Designing a minibinder for a double-stranded beta-helix related protein from Oenococcus oeni

The site on this Oenococcus oeni protein poses a problem of mixed chemistry. Its strands expose leucine, valine and methionine side chains among acidic and basic ones, so a binder has to cover nonpolar surface while accommodating the charges around it. The starting design is a 65-residue minibinder that lays two helices against the site.

Target sequence: MISRKKDRKIIYRQDSAHTVQDILTPDFMRTHIKLLMMDLKPHSVTTKSYYVHEDKEELAVVMSGTTQVEMNAKEYSLQEGDVVRIPPYVKHRFLNRSNLIAHVLFVLTPKI

Starting binder sequence: MARLERRKRKALREMMKMLKRNLRKQNKGKLSQQQFQQAEQQLYPIAKWLLDIAFDVYRRRMAQQ

Predicted complex (target, then binder):
């Protein structure tokens, strides 16, 4: 399998608190898995409400910096190198209470 | 370099757990142990390849600072 740089589709989204870059898999894998790289600004949160993924799993890999994840009204602090699993139907959001930008890799599965 | 490779290996283990859970769900637990092991062996190189790409993208972004 070859993933050429020109064949990778990078979708860039930005808002006031964070920037998300899609690290797209080749087209044949796109319906099975999605990879995203997030930059989360200091003292920010991904959303004022909560995300919920119906029938999807999510992994978050802290690439650098620190972040917090709030799941079902509980907050967990994640350090560089930590991996957390967010099960389907779990309300969650990410926060960055530090003074450093946090880089987080997300791996999501599709709906079953 | 060593920290990033260790991080990638940890991410790969967790990703494989996630993919195995999905495999069991999609087959409603009907796979034999042998069929499951075979499917897992086929998924591993794909998962590794995807994470190699993601970590390479991250590495390049950090090098451009």
């Amino acid at each position: 399998m070859i993933s050429r740089k020109k064949d990778r589709k990078i979708i860039y989204r930005q808002d006031s608190a964070h920037t998300v870059q899609d690290i797209l898999t080749p087209d044949f894998m796109r319906t099975h898995i999605k990879l995203l790289m997030m930059d989360l600004k200091p003292h920010s949160v991904t959303t004022k409400s909560y995300y919920v993924h119906e029938d999807k799993e999510e992994l978050a890999v802290v690439m650098s910096g620190t972040t917090q994840v709030e799941m079902n009204a509980k907050e967990y602090s994640l350090q560089e190198g930590d991996v957390v699993r967010i099960p389907p139907y779990v309300k969650h959001r990410f926060l960055n209470r530090s003074n450093l930008i946090a880089h987080v890799l997300f791996v999501l599965t599709p709906k079953i | 370099m060593a920290r990033l490779e260790r991080r990638k290996r940890k991410a790969l283990r967790e990703m494989m757990k996630m993919l195995k859970r999905n495999l069991r769900k999609q087959n409603k637990g009907k796979l034999s142990q042998q069929q499951f092991q075979q499917a897992e062996q086929q998924l591993y190189p794909i998962a590794k390849w995807l994470l190699d790409i993601a970590f390479d993208v991250y590495r390049r972004r950090m090098a451009q600072q």

All structures and binding outcomes here are predictions drawn from modelled interfaces, and none is measured. Each round mutates the parent sequence, meaning the best design so far, and is compared with it.

Round 1. V57Y replaces a valine on the binder's second helix that touches target I23. The likely effect is that binding gets much stronger, and this variant becomes the parent sequence. The tyrosine lies against target I10, D22, L24 and M37 and hydrogen-bonds to target R13 and D22. Binder R61 gains a salt bridge to target D22, while binder I46 leaves target M29. Valine, short and beta-branched, may be a poor fit at a helical position with room for a longer side chain.

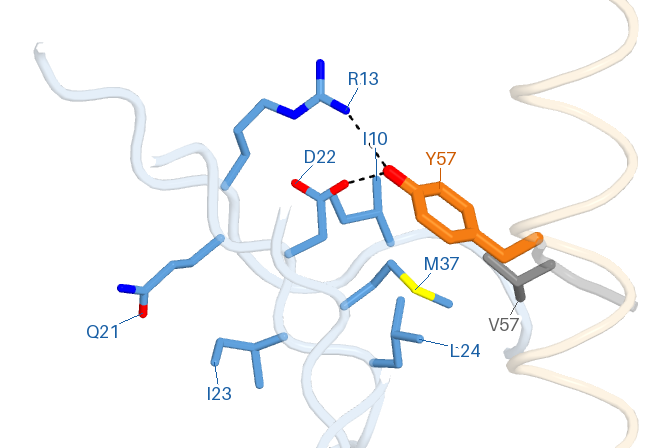
V57Y near target I10, R13, D22, L24 and M37, with the old side chain gray, the new one orange and target residues blue. Throughout, dashed lines are the polar contacts of just the one model drawn; a bond that most other predictions lack is treated as absent in the text.

Round 2. R7I removes a first-helix arginine that contacts target V61, M63, E80 and G81, with a hydrogen bond to the M63 backbone and a salt bridge to E80. Predicted binding comes out stronger than for the parent sequence, and the mutation is kept. The isoleucine touches only target G81. Binder R3 now meets target E80, and binder Y58 loses a hydrogen bond to the target M63 backbone. The contacts do not readily explain the gain, though a compact nonpolar group may sit more easily against glycine.

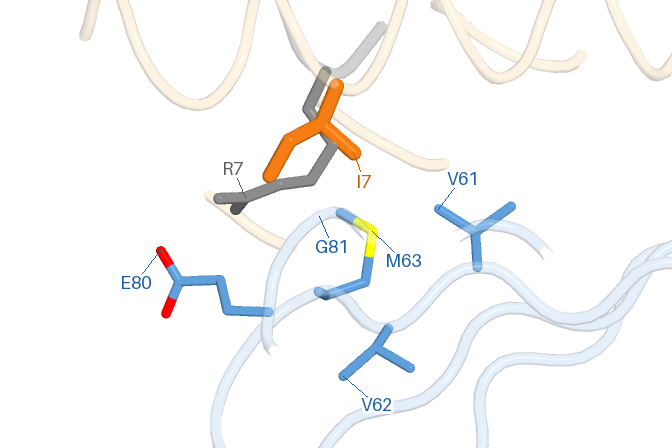
R7I with target V61, M63, E80 and G81.

Round 3. I53Y changes a second-helix residue that has no persistent partner on the target. The modelled association seems to hold, and the parent sequence stays. The tyrosine reaches target L24 and binder F55 picks up target L105, but binder Y57 loses its hydrogen bond to target R13. These small changes may offset one another.

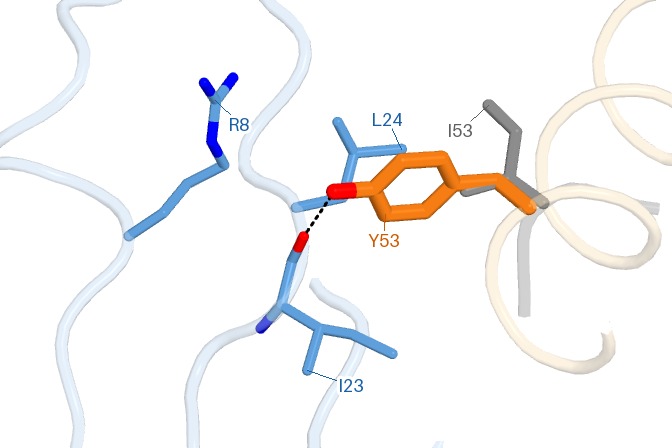
I53Y with target R8, I23 and L24.

Round 4. Y57F takes the hydroxyl off the binder tyrosine that contacts target K9, I10, D22, L24 and M37 and hydrogen-bonds to R13 and D22. The variant is expected to bind on par with the parent sequence, which is retained. The phenylalanine still covers target D22, L24 and M37 but makes neither hydrogen bond. The hydroxyl therefore appears dispensable, perhaps because its bonds only repay the cost of leaving water.

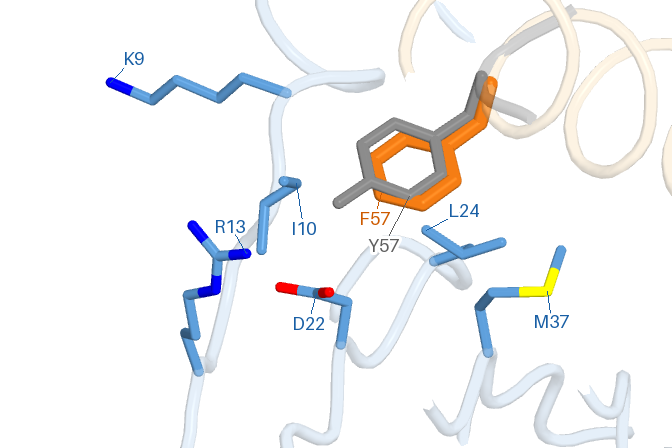
Y57F with target K9, I10, R13, D22, L24 and M37.

Round 5. The binder is altered by R61K, at a second-helix arginine that forms salt bridges with target D22 and D39 while sitting near the like charge of target R13. Its predicted grip is kept as it was, so arginine stays. The lysine pairs only with target D39 and is no longer close to R13. Losing an attraction along with a repulsion plausibly leaves the balance even.

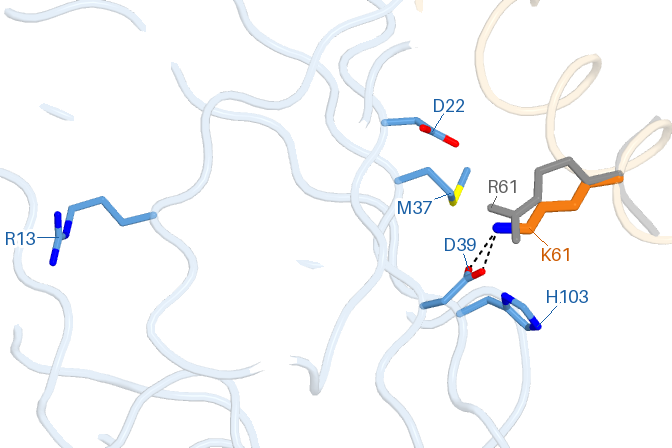
R61K with target R13, D22 and D39.

Round 6. L50W enlarges a second-helix leucine that rests on target I33 and L35. The likely effect is that binding gets neither stronger nor weaker, and the mutation is dropped. The tryptophan spreads across target T25, P26, M29 and L35, and binder F55 gains target L105. However, both this position and binder L19 lose target I33, so the ring seems to trade one nonpolar patch for another.

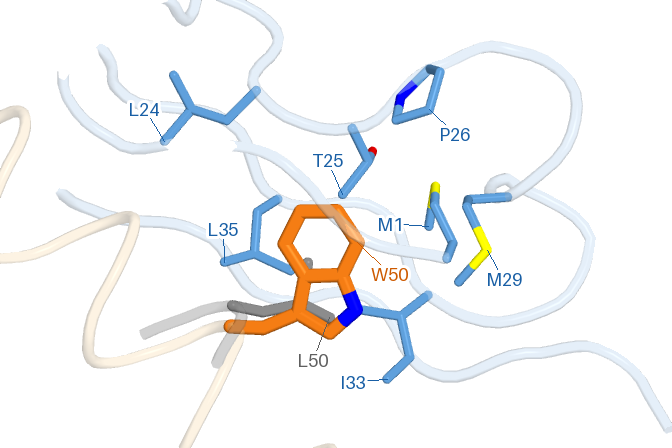
L50W with target T25, P26, M29, I33 and L35.

Round 7. Q26F replaces a first-helix glutamine that only grazes K111 and I112 at the target's C-terminus. Computed binding comes out about equal to that of the parent sequence, which stands. The phenylalanine settles against target I112, while binder Y57 loses target I10. A chain end is often mobile, so covering it may be worth little.

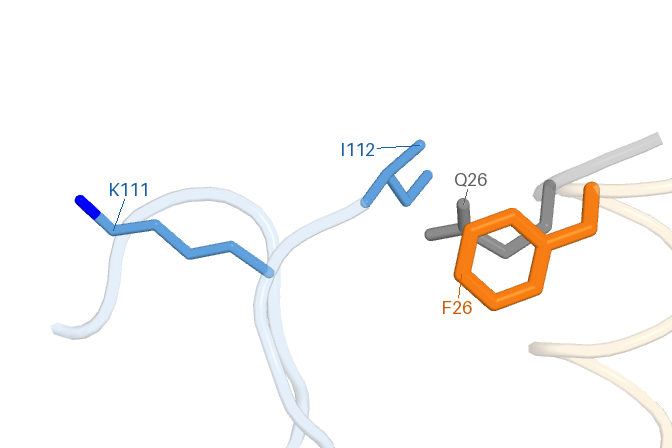
Q26F with target K111 and I112.

Round 8. N27Y and R61K are made together. Binder N27, on the first helix, makes no lasting target contact, while binder R61 pairs with target D22 and D39 near R13. The predicted association seems to hold, and neither mutation is kept. The tyrosine finds no partner and the lysine again pairs only with target D39, consistent with round 5.

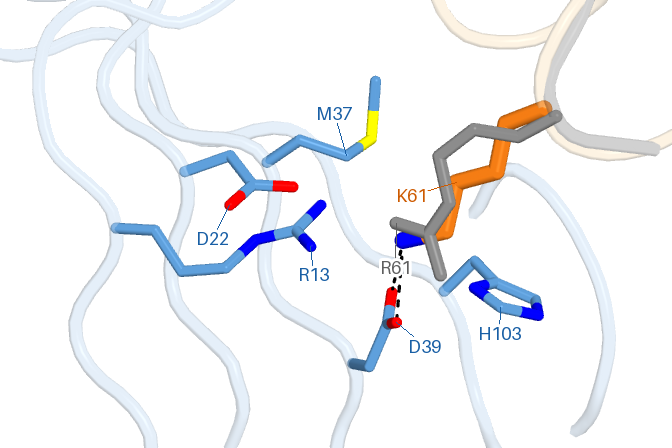
R61K, one of this round's two mutations, with target R13, D22 and D39.

Round 9. N22S shortens a first-helix asparagine that brushes target T109 and I112. The variant will presumably bind on par with the parent sequence, and it is set aside. The serine keeps only a faint contact with target I112. Both side chains are probably too short to engage this part of the target.

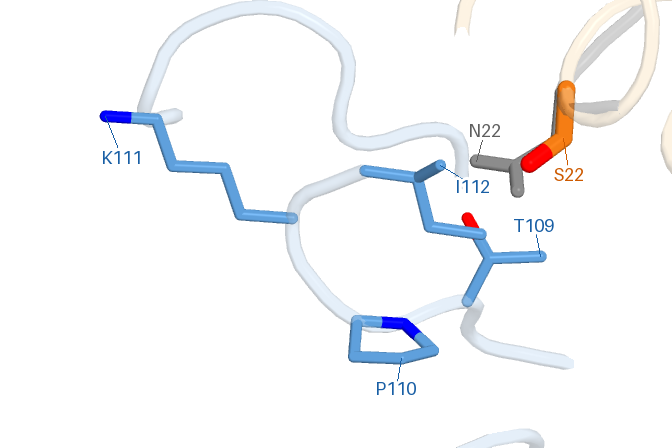
N22S with target T109 and I112.

Round 10. The binder is altered by N22R and W49M. Binder N22 has only glancing contact with target T109 and I112, as does second-helix W49 with target P26 and F28. The predicted grip is tightened, and both mutations enter the parent sequence. The arginine runs along target D55, K56, E57, T109 and I112, making a salt bridge to D55 and a hydrogen bond to its backbone. The methionine just skims target I2 and M29. Binder F55 gains target L105, and binder Y57 loses its bond to target R13. A long cation reaching an acidic loop is an appealing explanation, but neither mutation is tested alone.

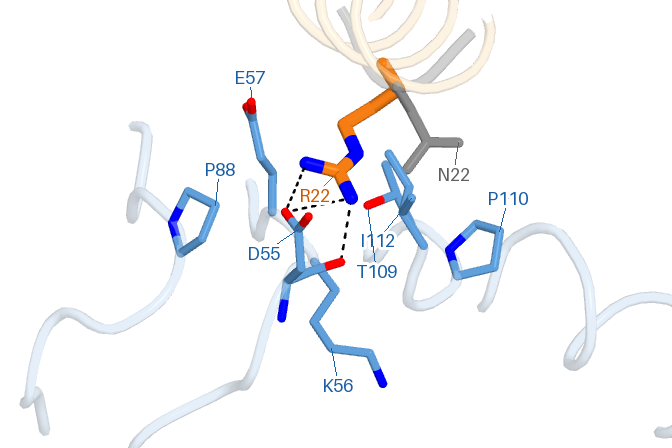
N22R, one of this round's two mutations, with target D55, K56, E57, T109 and I112.

Round 11. M49N puts a small polar residue in place of the binder methionine that skims target I2 and M29. The likely effect is that binding gets neither stronger nor weaker, so methionine remains. The asparagine makes no consistent target contact. Methionine itself thus seems to contribute little, although removing the tryptophan could still have helped in round 10.

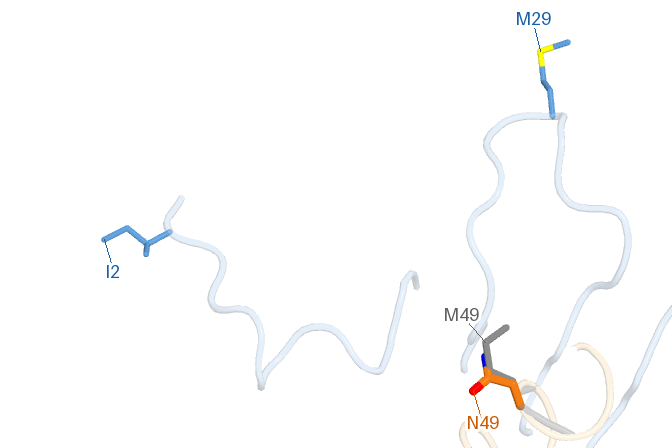
M49N with target I2 and M29.

Round 12. Q26R and Y57K are combined. Binder Q26 grazes target I112, and binder Y57 contacts target K9, I10, D22, L24 and M37, with a hydrogen bond to D22. Predicted binding comes out about equal to that of the parent sequence, which is unchanged. The arginine still only grazes target I112, the lysine has no settled partner, and the binder shifts on the target. Binder L50 leaves target M29, and binder R61 moves away from target D22 and R13. The contacts do not explain why these losses are tolerated, but the result argues against a strict need for a ring at binder position 57.

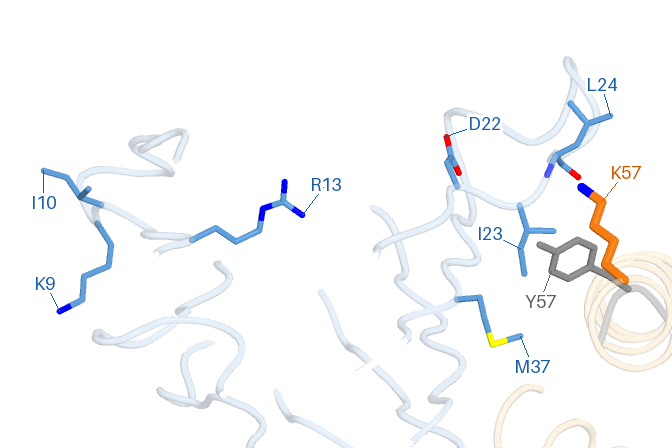
Y57K, one of this round's two mutations, with target K9, I10, D22, L24 and M37.

Round 13. Y58I replaces a second-helix tyrosine that lies against target M37, M63 and H103 and hydrogen-bonds to target S64. The modelled association seems to deteriorate sharply, and tyrosine is retained. The isoleucine keeps target M37 and M63 but reaches neither H103 nor S64. Binder Y57 also loses target M37, and binder M62 loses target H103. The tyrosine probably both fills this spot and steadies its neighbours, though the roles of ring and hydroxyl are not separated.

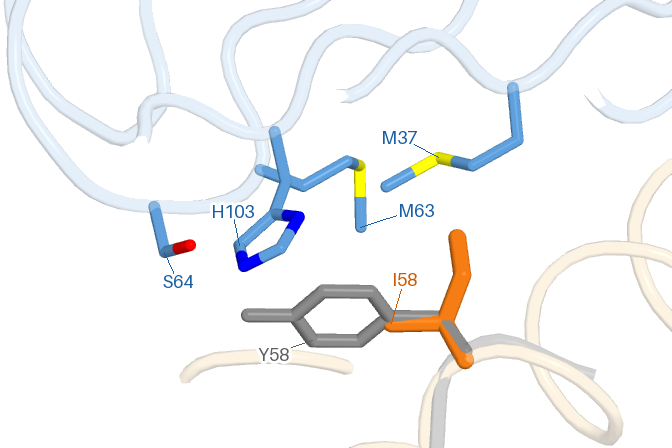
Y58I with target M37, M63, S64 and H103.

Round 14. R3N and Q64L change opposite ends of the binder. Binder R3 forms a salt bridge with target E80 and a hydrogen bond to the target M63 backbone, while binder Q64 has no regular partner. The variant is expected to bind on par with the parent sequence and is not carried forward. Neither new residue engages the target. The bonds made by binder R3 may be too exposed to water to add much.

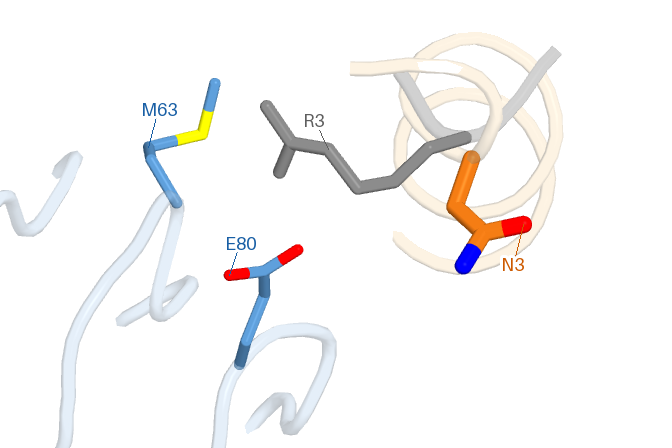
R3N, one of this round's two mutations, with target M63 and E80.

Round 15. The binder is altered by M18F, at a first-helix methionine nestled among target E57, L59, V107 and T109. Its predicted grip is greatly loosened, so methionine stays. The phenylalanine touches the same residues, but binder M15 loses target I33, and binder R22 loses its close contact and backbone hydrogen bond with target D55. A rigid ring may prop the helix away where flexible methionine lets it settle.

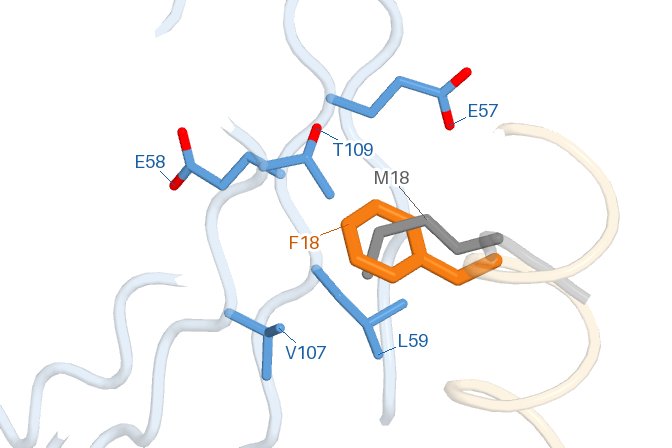
M18F with target E57, L59, V107 and T109.

Round 16. A11R and Q26R both change the first helix, where binder A11 sits against target V61 and binder Q26 grazes target I112. The likely effect is that binding gets much weaker, and both are discarded. The binder cannot be placed reliably on the target, so there are no new contacts to interpret. Since Q26R is tolerated alongside Y57K in round 12, suspicion falls on A11R, which would force a long charged group against a nonpolar strand. It is not tested alone, however.

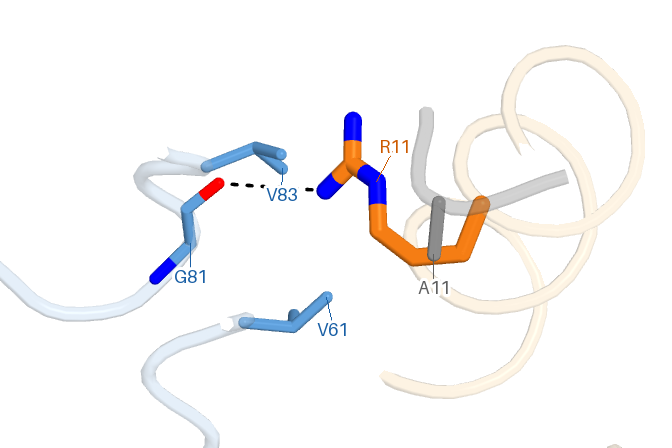
A11R, one of this round's two mutations, with target V61, G81 and V83.

Round 17. A54W enlarges a second-helix alanine that touches target L105. Computed binding comes out weaker than for the parent sequence, and alanine is kept. The tryptophan contacts target D22, I23, L35, L36, M37 and L105. Binder Y57 leaves target D22 and bonds to target Q21, binder R22 gains a hydrogen bond to the target P110 backbone, and binder E14 loses target L59. Despite its wider coverage, the ring probably crowds the interface and disturbs both helices.

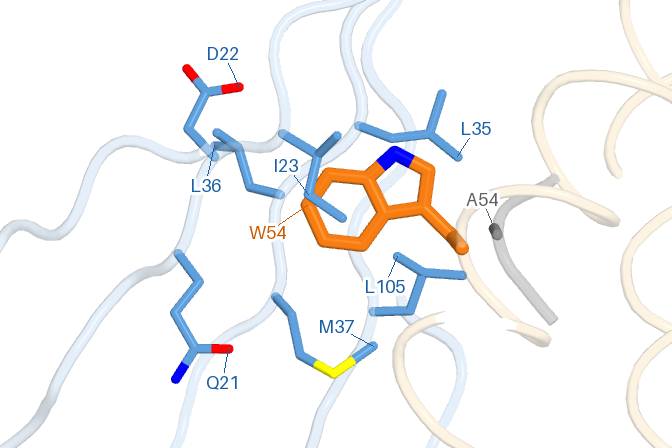
A54W with target D22, I23, L35, L36, M37 and L105.

The best design is the parent sequence from round 10, carrying R7I, N22R, W49M and V57Y. It is predicted to bind far more strongly than the starting design, and its interface is modelled with confidence.

Final binder sequence: MARLERIKRKALREMMKMLKRRLRKQNKGKLSQQQFQQAEQQLYPIAKMLLDIAFDYYRRRMAQQ

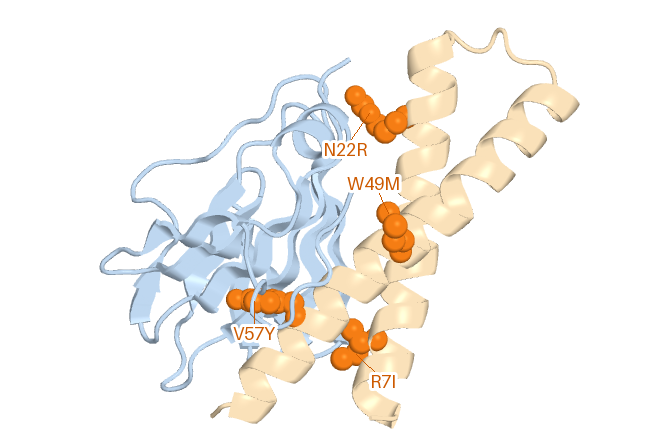
The whole final complex, with the target pale blue, the binder pale orange and side chains that differ from the start as orange spheres.

The predictions favor a close fit over the target's nonpolar strands. The clearest preferences are flexible methionine at binder position 18, over target L59 and V107, and tyrosine at binder position 58, reaching target M37, M63, S64 and H103. Binder position 54, facing target L105, is best kept small, and probably so is position 11, facing target V61. At binder position 57, tyrosine is much preferred to valine, but phenylalanine does as well, as does lysine in a double mutant with a shifted pose.

Around this core, the predictions favor isoleucine over arginine at binder position 7, beside target G81. Arginine at binder position 22 suits the target's D55 loop, although its benefit is seen only together with W49M. Either arginine or lysine serves at binder position 61, opposite target D39. The mutations to avoid are Y58I, M18F, A54W and the pair of A11R with Q26R, while extra aromatic bulk at binder positions 26, 50 and 53 brings no predicted gain.